# Reshaping a minibinder against HRI1

The target is protein HRI1 from Sordariomycetes fungi, or possibly one domain of it. The site combines strands and loops, offering hydrophobic side chains, exposed backbone and several charges.

Target sequence: MPSQAVQRISIRWLPDAAYEDTDTVALNVGGYFIDLRVVKKSGAIQWSRAGERIALKEDPPTFRWTHIIDSLDLTIPDDAHFEKLPNGDDLEIGTYPLGGIPTDYEEVWRDITQKKSAEELSWILQSSDGSGFIGKVGSIFLAIQKTQGGFAARREDRGATGGTWKLTFEDGETAGLPTATQGSEAIETQGSSWTEGQTVEIGGAEYVFRGVSKA

Starting minibinder, 92 residues: MPLTEEEKQLRAALQFAAADVPLTEDEVRAAAEGLKNSGLTIEEFAAEFQAFIAANVEEGSEDDTIEENRARRERLRAVTRRFLRLMRRRRQ

Computed backbone of the complex, before any changes:
């Protein structure tokens, strides 16, 4: 499965009309994901999590998302399937217990992956203590962490052809989270192949590869 | 103490319906008390929360700086606490 950075275009709670009130980006690398949903009007984290994105069925493509860390402390995995829309976007179709009531929903996602070359690595790592996830796909970097002190998140973006990473979102205590530059320097300049389960030191902390791919 | 599954679902409903505020565990427990006192359904409670936030906190812009967004989130937290105090005192 190719690595992706995806942006949510809309959400619809059936039978109501679709809308989009967040700036929501997710990274998929290997069997792992990082998802950050930020409310446009307030800059607050609506919901953020990281965990496994497990393929359940190929037709229709059906996945289960787990909650290794979750800003709302949700733990019950959710399942959904996908349909390809005519414009190339992906329609996610599922059911969520909204207010405790199972409610059918649809989400439209757009692939925004922009790699500076076909050889650029995509990666998702988990801190060895389990509390944090960092990842990069093309021009998007996400770092999230949940500790006793709360939930922290940072997003960094860069141009499609590379260049300087820019901070585009930050909330919570992020001083201990690596930057995109620190991650890239530790991972992408060594010249060796990485595999899931290997460890690397980034910014003084140990991280475990959960997903890594040139695809 | 960890939140119950019902309290977690209330937190999520408030986040999704109002879209704005990361409630602490204490705030979720206050919300649960307010829900009980008000006699509202979760849907009705979340709608009142959303309306209260909309009336008391200015909308942001995608062009706002990180610092401007932090200041807005601080105001959101204050307004949220005020809403929860009002709902705790509300009689059916």
């Amino acid at each position: 499965m190719p690595s992706q950075a995806v942006q949510r275009i809309s959400i619809r709670w059936l039978p109501d009309a679709a809308y989009e009130d967040t700036d929501t980006v997710a990274l998929n690398v290997g069997g792992y994901f990082i998802d950050l949903r930020v409310v446009k009007k307030s800059g607050a984290i609506q919901w953020s999590r990281a965990g496994e994105r497990i393929a359940l069925k190929e037709d229709p493509p059906t996945f289960r998302w787990t909650h290794i860390i979750d800003s709302l402390d949700l733990t019950i995995p959710d399942d959904a399937h996908f349909e390809k829309l005519p414009n190339g976007d992906d329609l996610e179709i599922g059911t969520y217990p909204l207010g405790g009531i199972p409610t059918d929903y649809e989400e439209v996602w757009r692939d925004i992956t922009q790699k500076k070359s076909a050889e650029e690595l995509s990666w998702i790592l988990q801190s060895s203590d389990g509390s944090g996830f960092i990842g990069k796909v093309g021009s998007i970097f996400l770092a999230i962490q949940k500790t006793q002190g709360g939930f922290a998140a940072r997003r960094e973006d860069r141009g499609a052809t590379g260049g300087t990473w820019k901070l585009t979102f930050e909330d919570g205590e992020t001083a201990g989270l690596p930057t995109a530059t620190q991650g890239s320097e530790a991972i992408e300049t060594q010249g060796s192949s990485w595999t899931e389960g290997q460890t690397v030191e980034i910014g003084g902390a140990e991280y475990v590869f959960r997903g890594v791919s040139k695809a | 103490m960890p939140l119950t599954e019902e309290e977690k679902q209330l937190r999520a409903a408030l986040q999704f319906a109002a879209a704005d505020v990361p409630l602490t565990e204490d705030e979720v427990r206050a919300a649960a008390e307010g829900l009980k006192n008000s006699g509202l359904t979760i849907e009705e409670f979340a709608a009142e929360f959303q309306a209260f936030i909309a009336a008391n906190v200015e909308e942001g812009s995608e062009d706002d700086t990180i610092e401007e967004n932090r200041a807005r989130r601080e105001r959101l937290r204050a307004v949220t606490r005020r809403f929860l105090r009002l709902m705790r005192r509300r009689r059916q």

All structures and outcomes here are computed predictions, not measurements. Each variant is made from, and compared with, the best design so far.

## Aspartate 20 to glycine

Once aspartate 20 becomes glycine, the predicted interaction strengthens, and the replacement is kept. In this binder loop, Asp20 only grazes the target's Ser42 and Ala44, and Gly20 sits just as lightly against Ala44 and Ile45. Contacts do not explain the gain, though backbone freedom or loss of charge might.

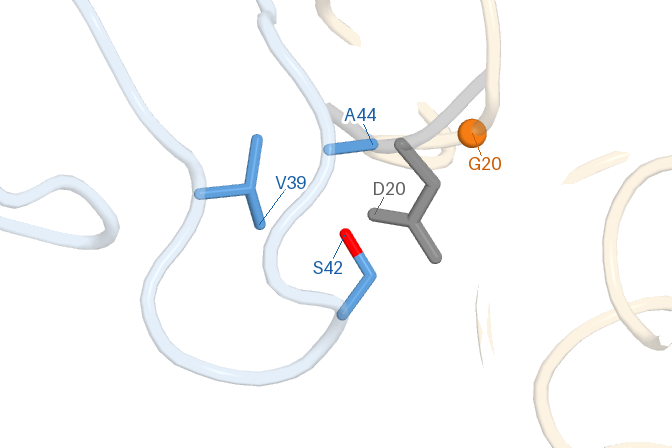
Aspartate 20 (gray) to glycine (orange), with target Val39, Ser42 and Ala44 in blue. In every panel, a dashed line is a polar contact in that particular model; the description keeps to bonds found in a majority of the models.

## Proline 22 to leucine

Changing proline 22 to leucine brings a gain in predicted affinity and is carried forward. The loop proline hardly reaches the target's Ile45, whereas leucine rests against both Ile45 and Ser71. That extra reach may help in this version of the binder.

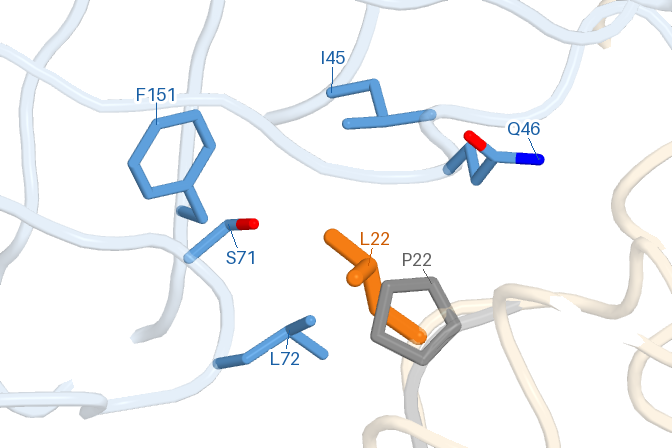
Proline 22 to leucine, with target Ile45, Ser71 and Phe151.

## Glutamate 43 to alanine

Predicted binding by the glutamate 43 to alanine variant resembles that of the best design so far, so Glu43 stays. Neither side chain at this helix 3 position makes lasting contact with the target, which probably explains the tie.

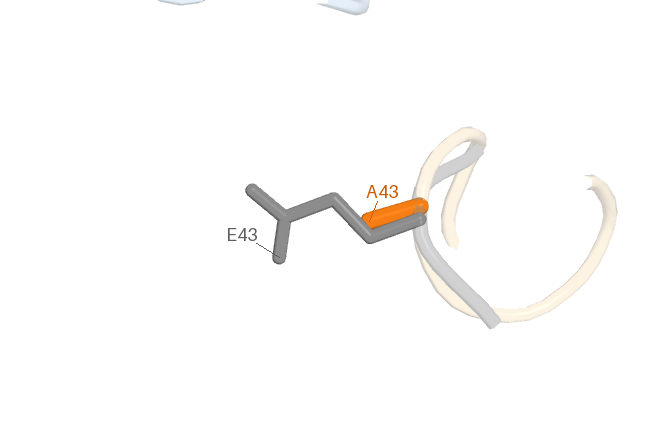
Glutamate 43 to alanine, with no target residue near enough to draw.

## Arginine 11 to alanine

With arginine 11 changed to alanine, the modelled interaction is preserved. Arg11, in helix 1, forms a salt bridge with target Asp73, lies against Leu72 and hydrogen-bonds to its backbone. Alanine merely brushes Leu72, so these contacts appear dispensable. With nothing gained, the binder keeps Arg11.

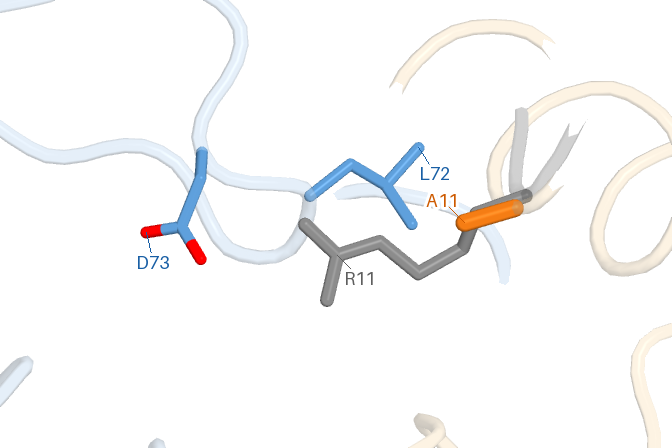
Arginine 11 to alanine, with target Leu72 and Asp73.

## Isoleucine 42 to tyrosine and arginine 72 to serine

Pairing isoleucine 42 to tyrosine with arginine 72 to serine lowers predicted affinity, and both are dropped. In helix 3, tyrosine meets target Gly99 as isoleucine does, while in helix 4, serine gives up most of arginine's contact with target Ser42. Among other losses, binder Arg73 no longer hydrogen-bonds to the backbone of target Glu170. Either replacement could be responsible.

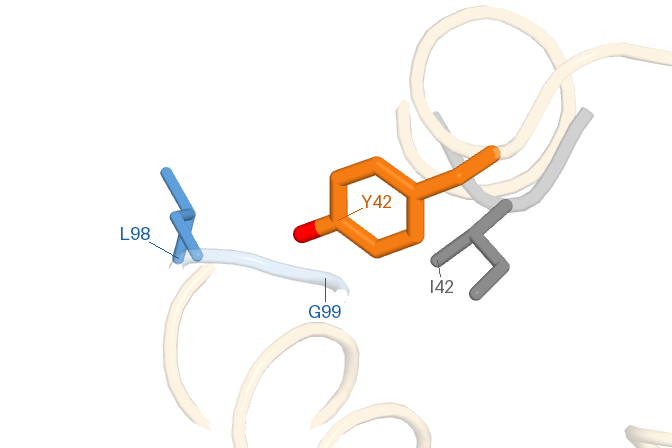
Isoleucine 42 to tyrosine, with target Leu98 and Gly99.

## Alanine 19 to glycine and asparagine 69 to glutamine

With alanine 19 changed to glycine and asparagine 69 to glutamine, predicted binding surpasses that of the best design so far, and both are kept. Loop position 19 trades packing against target Val39 for a hydrogen bond from its backbone to Ser42. Position 69, in helix 4, shifts its faint contact from target Ser42 and Gly43 to Thr168 and Phe169. The new bond may contribute, but neither replacement is tested alone.

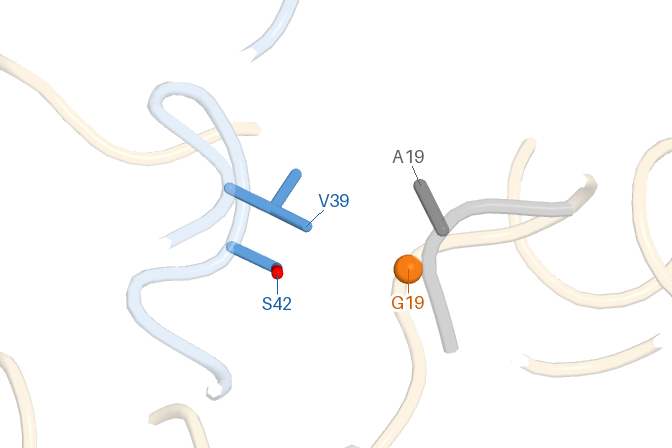
Alanine 19 to glycine, with target Val39 and Ser42.

## Alanine 17 to leucine

Once alanine 17 becomes leucine, the computed interaction strengthens, and leucine is retained. Alanine in this part of helix 1 has no stable partner, but leucine reaches target Leu98, plausibly burying more hydrophobic surface. Binder Gln9 also gains a hydrogen bond to target Tyr96, and binder Phe16 meets target Trp13, although binder Leu22 leaves target Phe151.

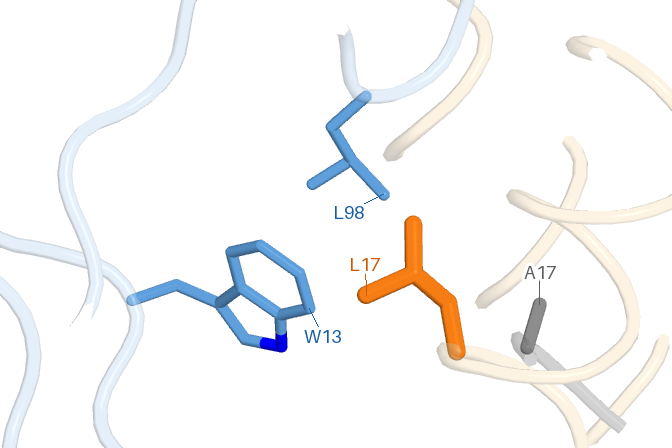
Alanine 17 to leucine, with target Trp13 and Leu98.

## Arginine 73 to phenylalanine

Changing arginine 73 to phenylalanine causes a large loss of predicted affinity and is rejected. From helix 4, arginine hydrogen-bonds to the backbones of target Gly43 and Glu170 and forms a salt bridge with Asp171. Phenylalanine preserves the packing against Gly43, Ala44 and Asp171 but none of those polar bonds, suggesting that filling this space is not enough.

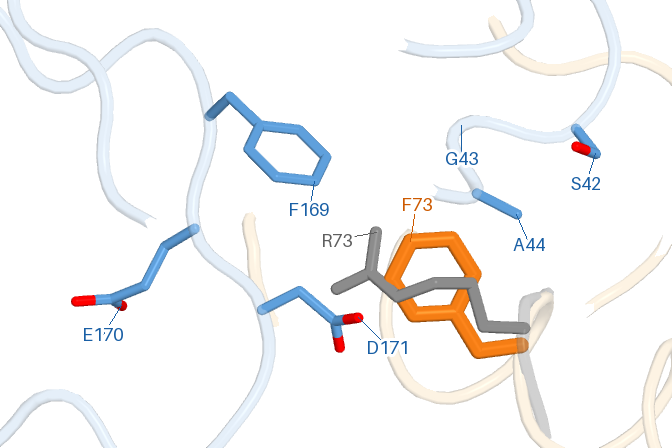
Arginine 73 to phenylalanine, with target Gly43, Ala44, Glu170 and Asp171.

## Glutamine 9 to phenylalanine and isoleucine 66 to phenylalanine

With glutamine 9 and isoleucine 66 both changed to phenylalanine, predicted binding trails that of the best design so far, so neither is kept. In helix 1, position 9 exchanges its hydrogen bond to target Tyr96 for packing against Pro97, Gly99 and Gly100. In helix 4, position 66 adds target Thr168 to its contacts with Leu167 and Phe169, while binder Arg70 loses its salt bridge to target Glu170. The lost polar bonds may outweigh the added packing.

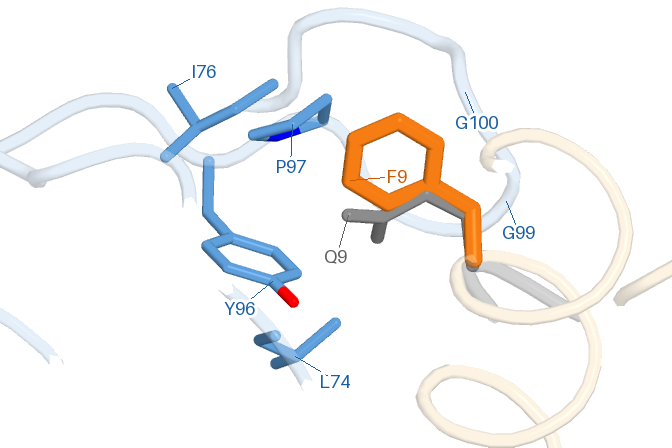
Glutamine 9 to phenylalanine, with target Tyr96, Pro97, Gly99 and Gly100.

## Glutamine 15 to glutamate and glycine 60 to isoleucine

Changing glutamine 15 to glutamate and glycine 60 to isoleucine undermines the modelled interaction, and the pair is discarded. Gln15, in helix 1, hydrogen-bonds to the backbones of target Ile45 and Gln46 and lies against Gln46 and Leu72. Glutamate, lacking the amide donor, bonds only through its own backbone to Gln46. Binder loop position 60 keeps its backbone bond to target Lys41 and adds packing against Lys40 and Lys41. The lost contacts suggest position 15 is at fault, but the effects are not separated.

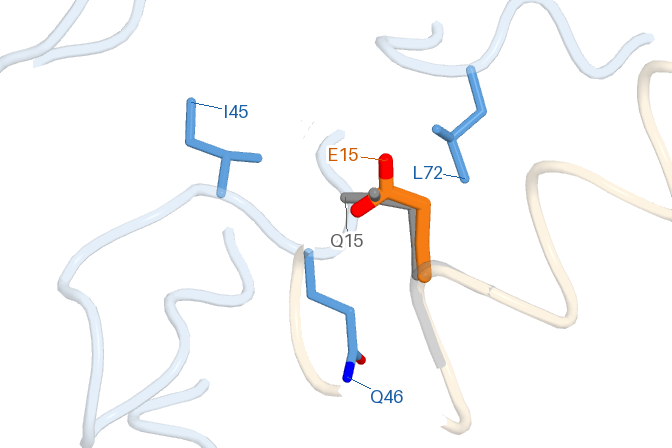
Glutamine 15 to glutamate, with target Ile45, Gln46 and Leu72.

## Arginine 73 to histidine

Changing arginine 73 to histidine sharply lowers predicted affinity, so arginine stays. Histidine hydrogen-bonds to target Asp171 and the Gly43 backbone, but loses the salt bridge and the bond to Glu170. It is shorter and mostly uncharged, which probably makes it a poor substitute.

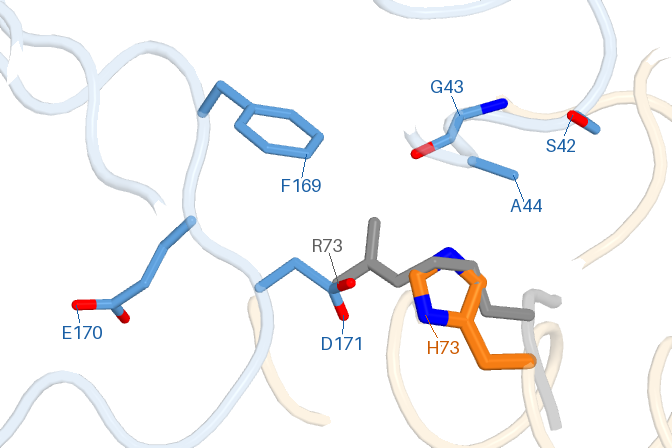
Arginine 73 to histidine, with target Gly43, Glu170 and Asp171.

## Arginine 11 to lysine and arginine 73 to serine

With arginine 11 changed to lysine and arginine 73 to serine, predicted binding falls far behind that of the best design so far, and neither is adopted. Lysine loses the hydrogen bond to target Leu72 but keeps the packing there and the Asp73 salt bridge. Serine only skims target Ser42. Since position 11 tolerates alanine and the other replacements at 73 fare badly, serine is the likelier cause.

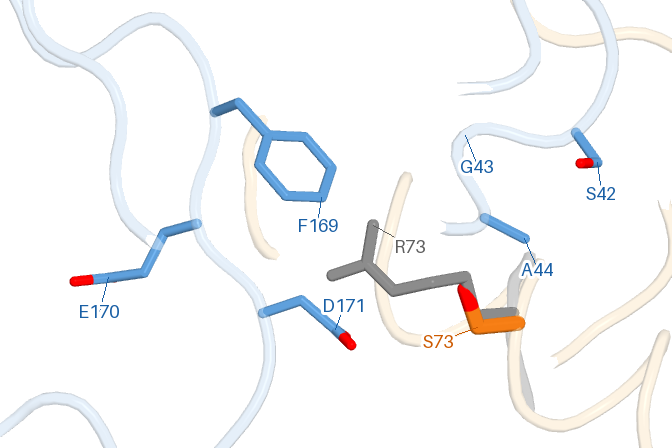
Arginine 73 to serine, with target Ser42, Gly43, Glu170 and Asp171.

## Phenylalanine 16 to isoleucine

When phenylalanine 16 becomes isoleucine, the predicted interaction holds steady, and Phe16 remains. From helix 1, both side chains nestle against target Trp13, Trp47, Tyr96 and Leu98. Isoleucine gives up packing against Gln46 and Leu72, but its backbone hydrogen-bonds to Gln46. This hydrophobic patch apparently does not require an aromatic ring.

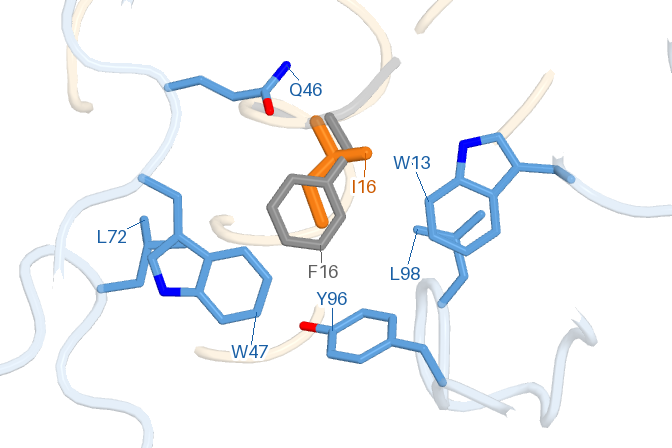
Phenylalanine 16 to isoleucine, with target Trp13, Trp47, Tyr96 and Leu98.

## Isoleucine 42 to arginine

Changing isoleucine 42 to arginine costs predicted affinity and is not kept. Packing against target Gly99 gives way to a hydrogen bond with its backbone. Binder Gln9 and Phe16 also lose their respective contacts with target Tyr96 and Trp13, so the long, charged side chain may unsettle the neighboring interface.

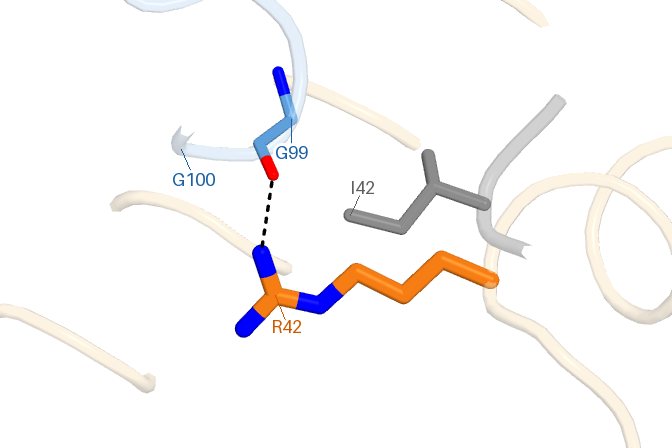
Isoleucine 42 to arginine, with target Gly99 and Gly100.

## Alanine 13 to phenylalanine

The alanine 13 to phenylalanine variant is predicted to bind about as well as the best design so far, so Ala13 stays. In helix 1, the ring presses on target Leu98 and Gly99, which alanine scarcely reaches. However, binder Phe16 leaves target Trp13 and binder Ile42 leaves target Gly99, perhaps cancelling any benefit.

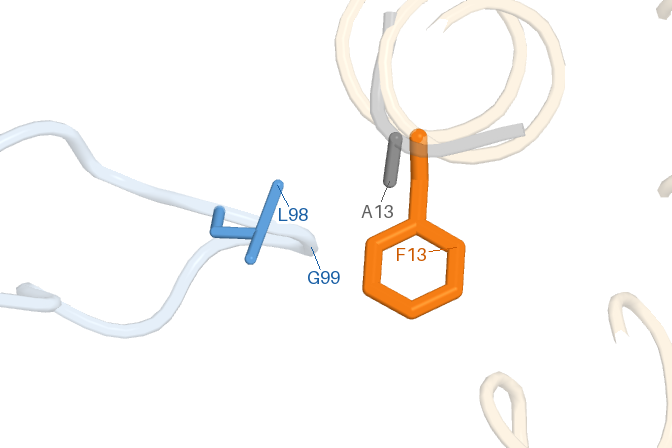
Alanine 13 to phenylalanine, with target Leu98 and Gly99.

## Leucine 22 to proline

Once leucine 22 reverts to proline, the computed interaction is essentially unchanged, and Leu22 is retained. Packing against target Ser71 gives way to a light touch on Ile45. Leucine no longer packs against Ile45 in this design, so its earlier advantage may depend on the surrounding sequence.

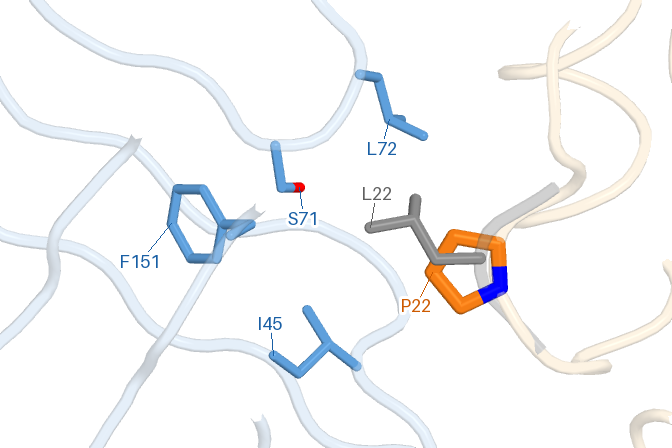
Leucine 22 to proline, with target Ile45, Ser71 and Phe151.

## What HRI1 wants from a binder

The best design overall: MPLTEEEKQLRAALQFLAGGVLLTEDEVRAAAEGLKNSGLTIEEFAAEFQAFIAANVEEGSEDDTIEEQRARRERLRAVTRRFLRLMRRRRQ

It carries alanine 17 to leucine, alanine 19 to glycine, aspartate 20 to glycine, proline 22 to leucine and asparagine 69 to glutamine. Its interface is confidently modelled, and its predicted binding is far better than the starting design's.

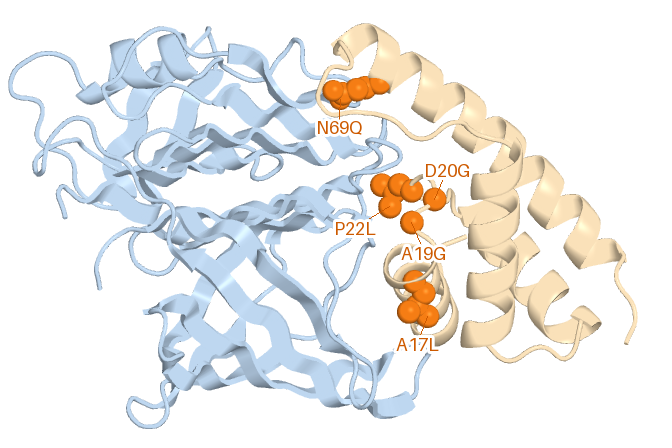
The final complex, with the target pale blue, the binder pale orange and changed side chains as orange spheres.

The predictions most clearly favor arginine at binder position 73, linking target Asp171 with nearby backbone. In helix 1, they favor leucine at 17 against target Leu98 and accept phenylalanine or isoleucine at 16. In the following loop they favor glycine at 20 and, depending on context, leucine at 22. Support for binder Gly19 and Gln69, and for the hydrogen-bonding Gln9 and Gln15, comes only from paired replacements.

Binder positions 11 and 43 tolerate alanine, and extra bulk at 13 brings no predicted gain. The predictions argue against trading the compact Ile42 for arginine, against sacrificing polar bonds for added packing, and above all against giving up Arg73.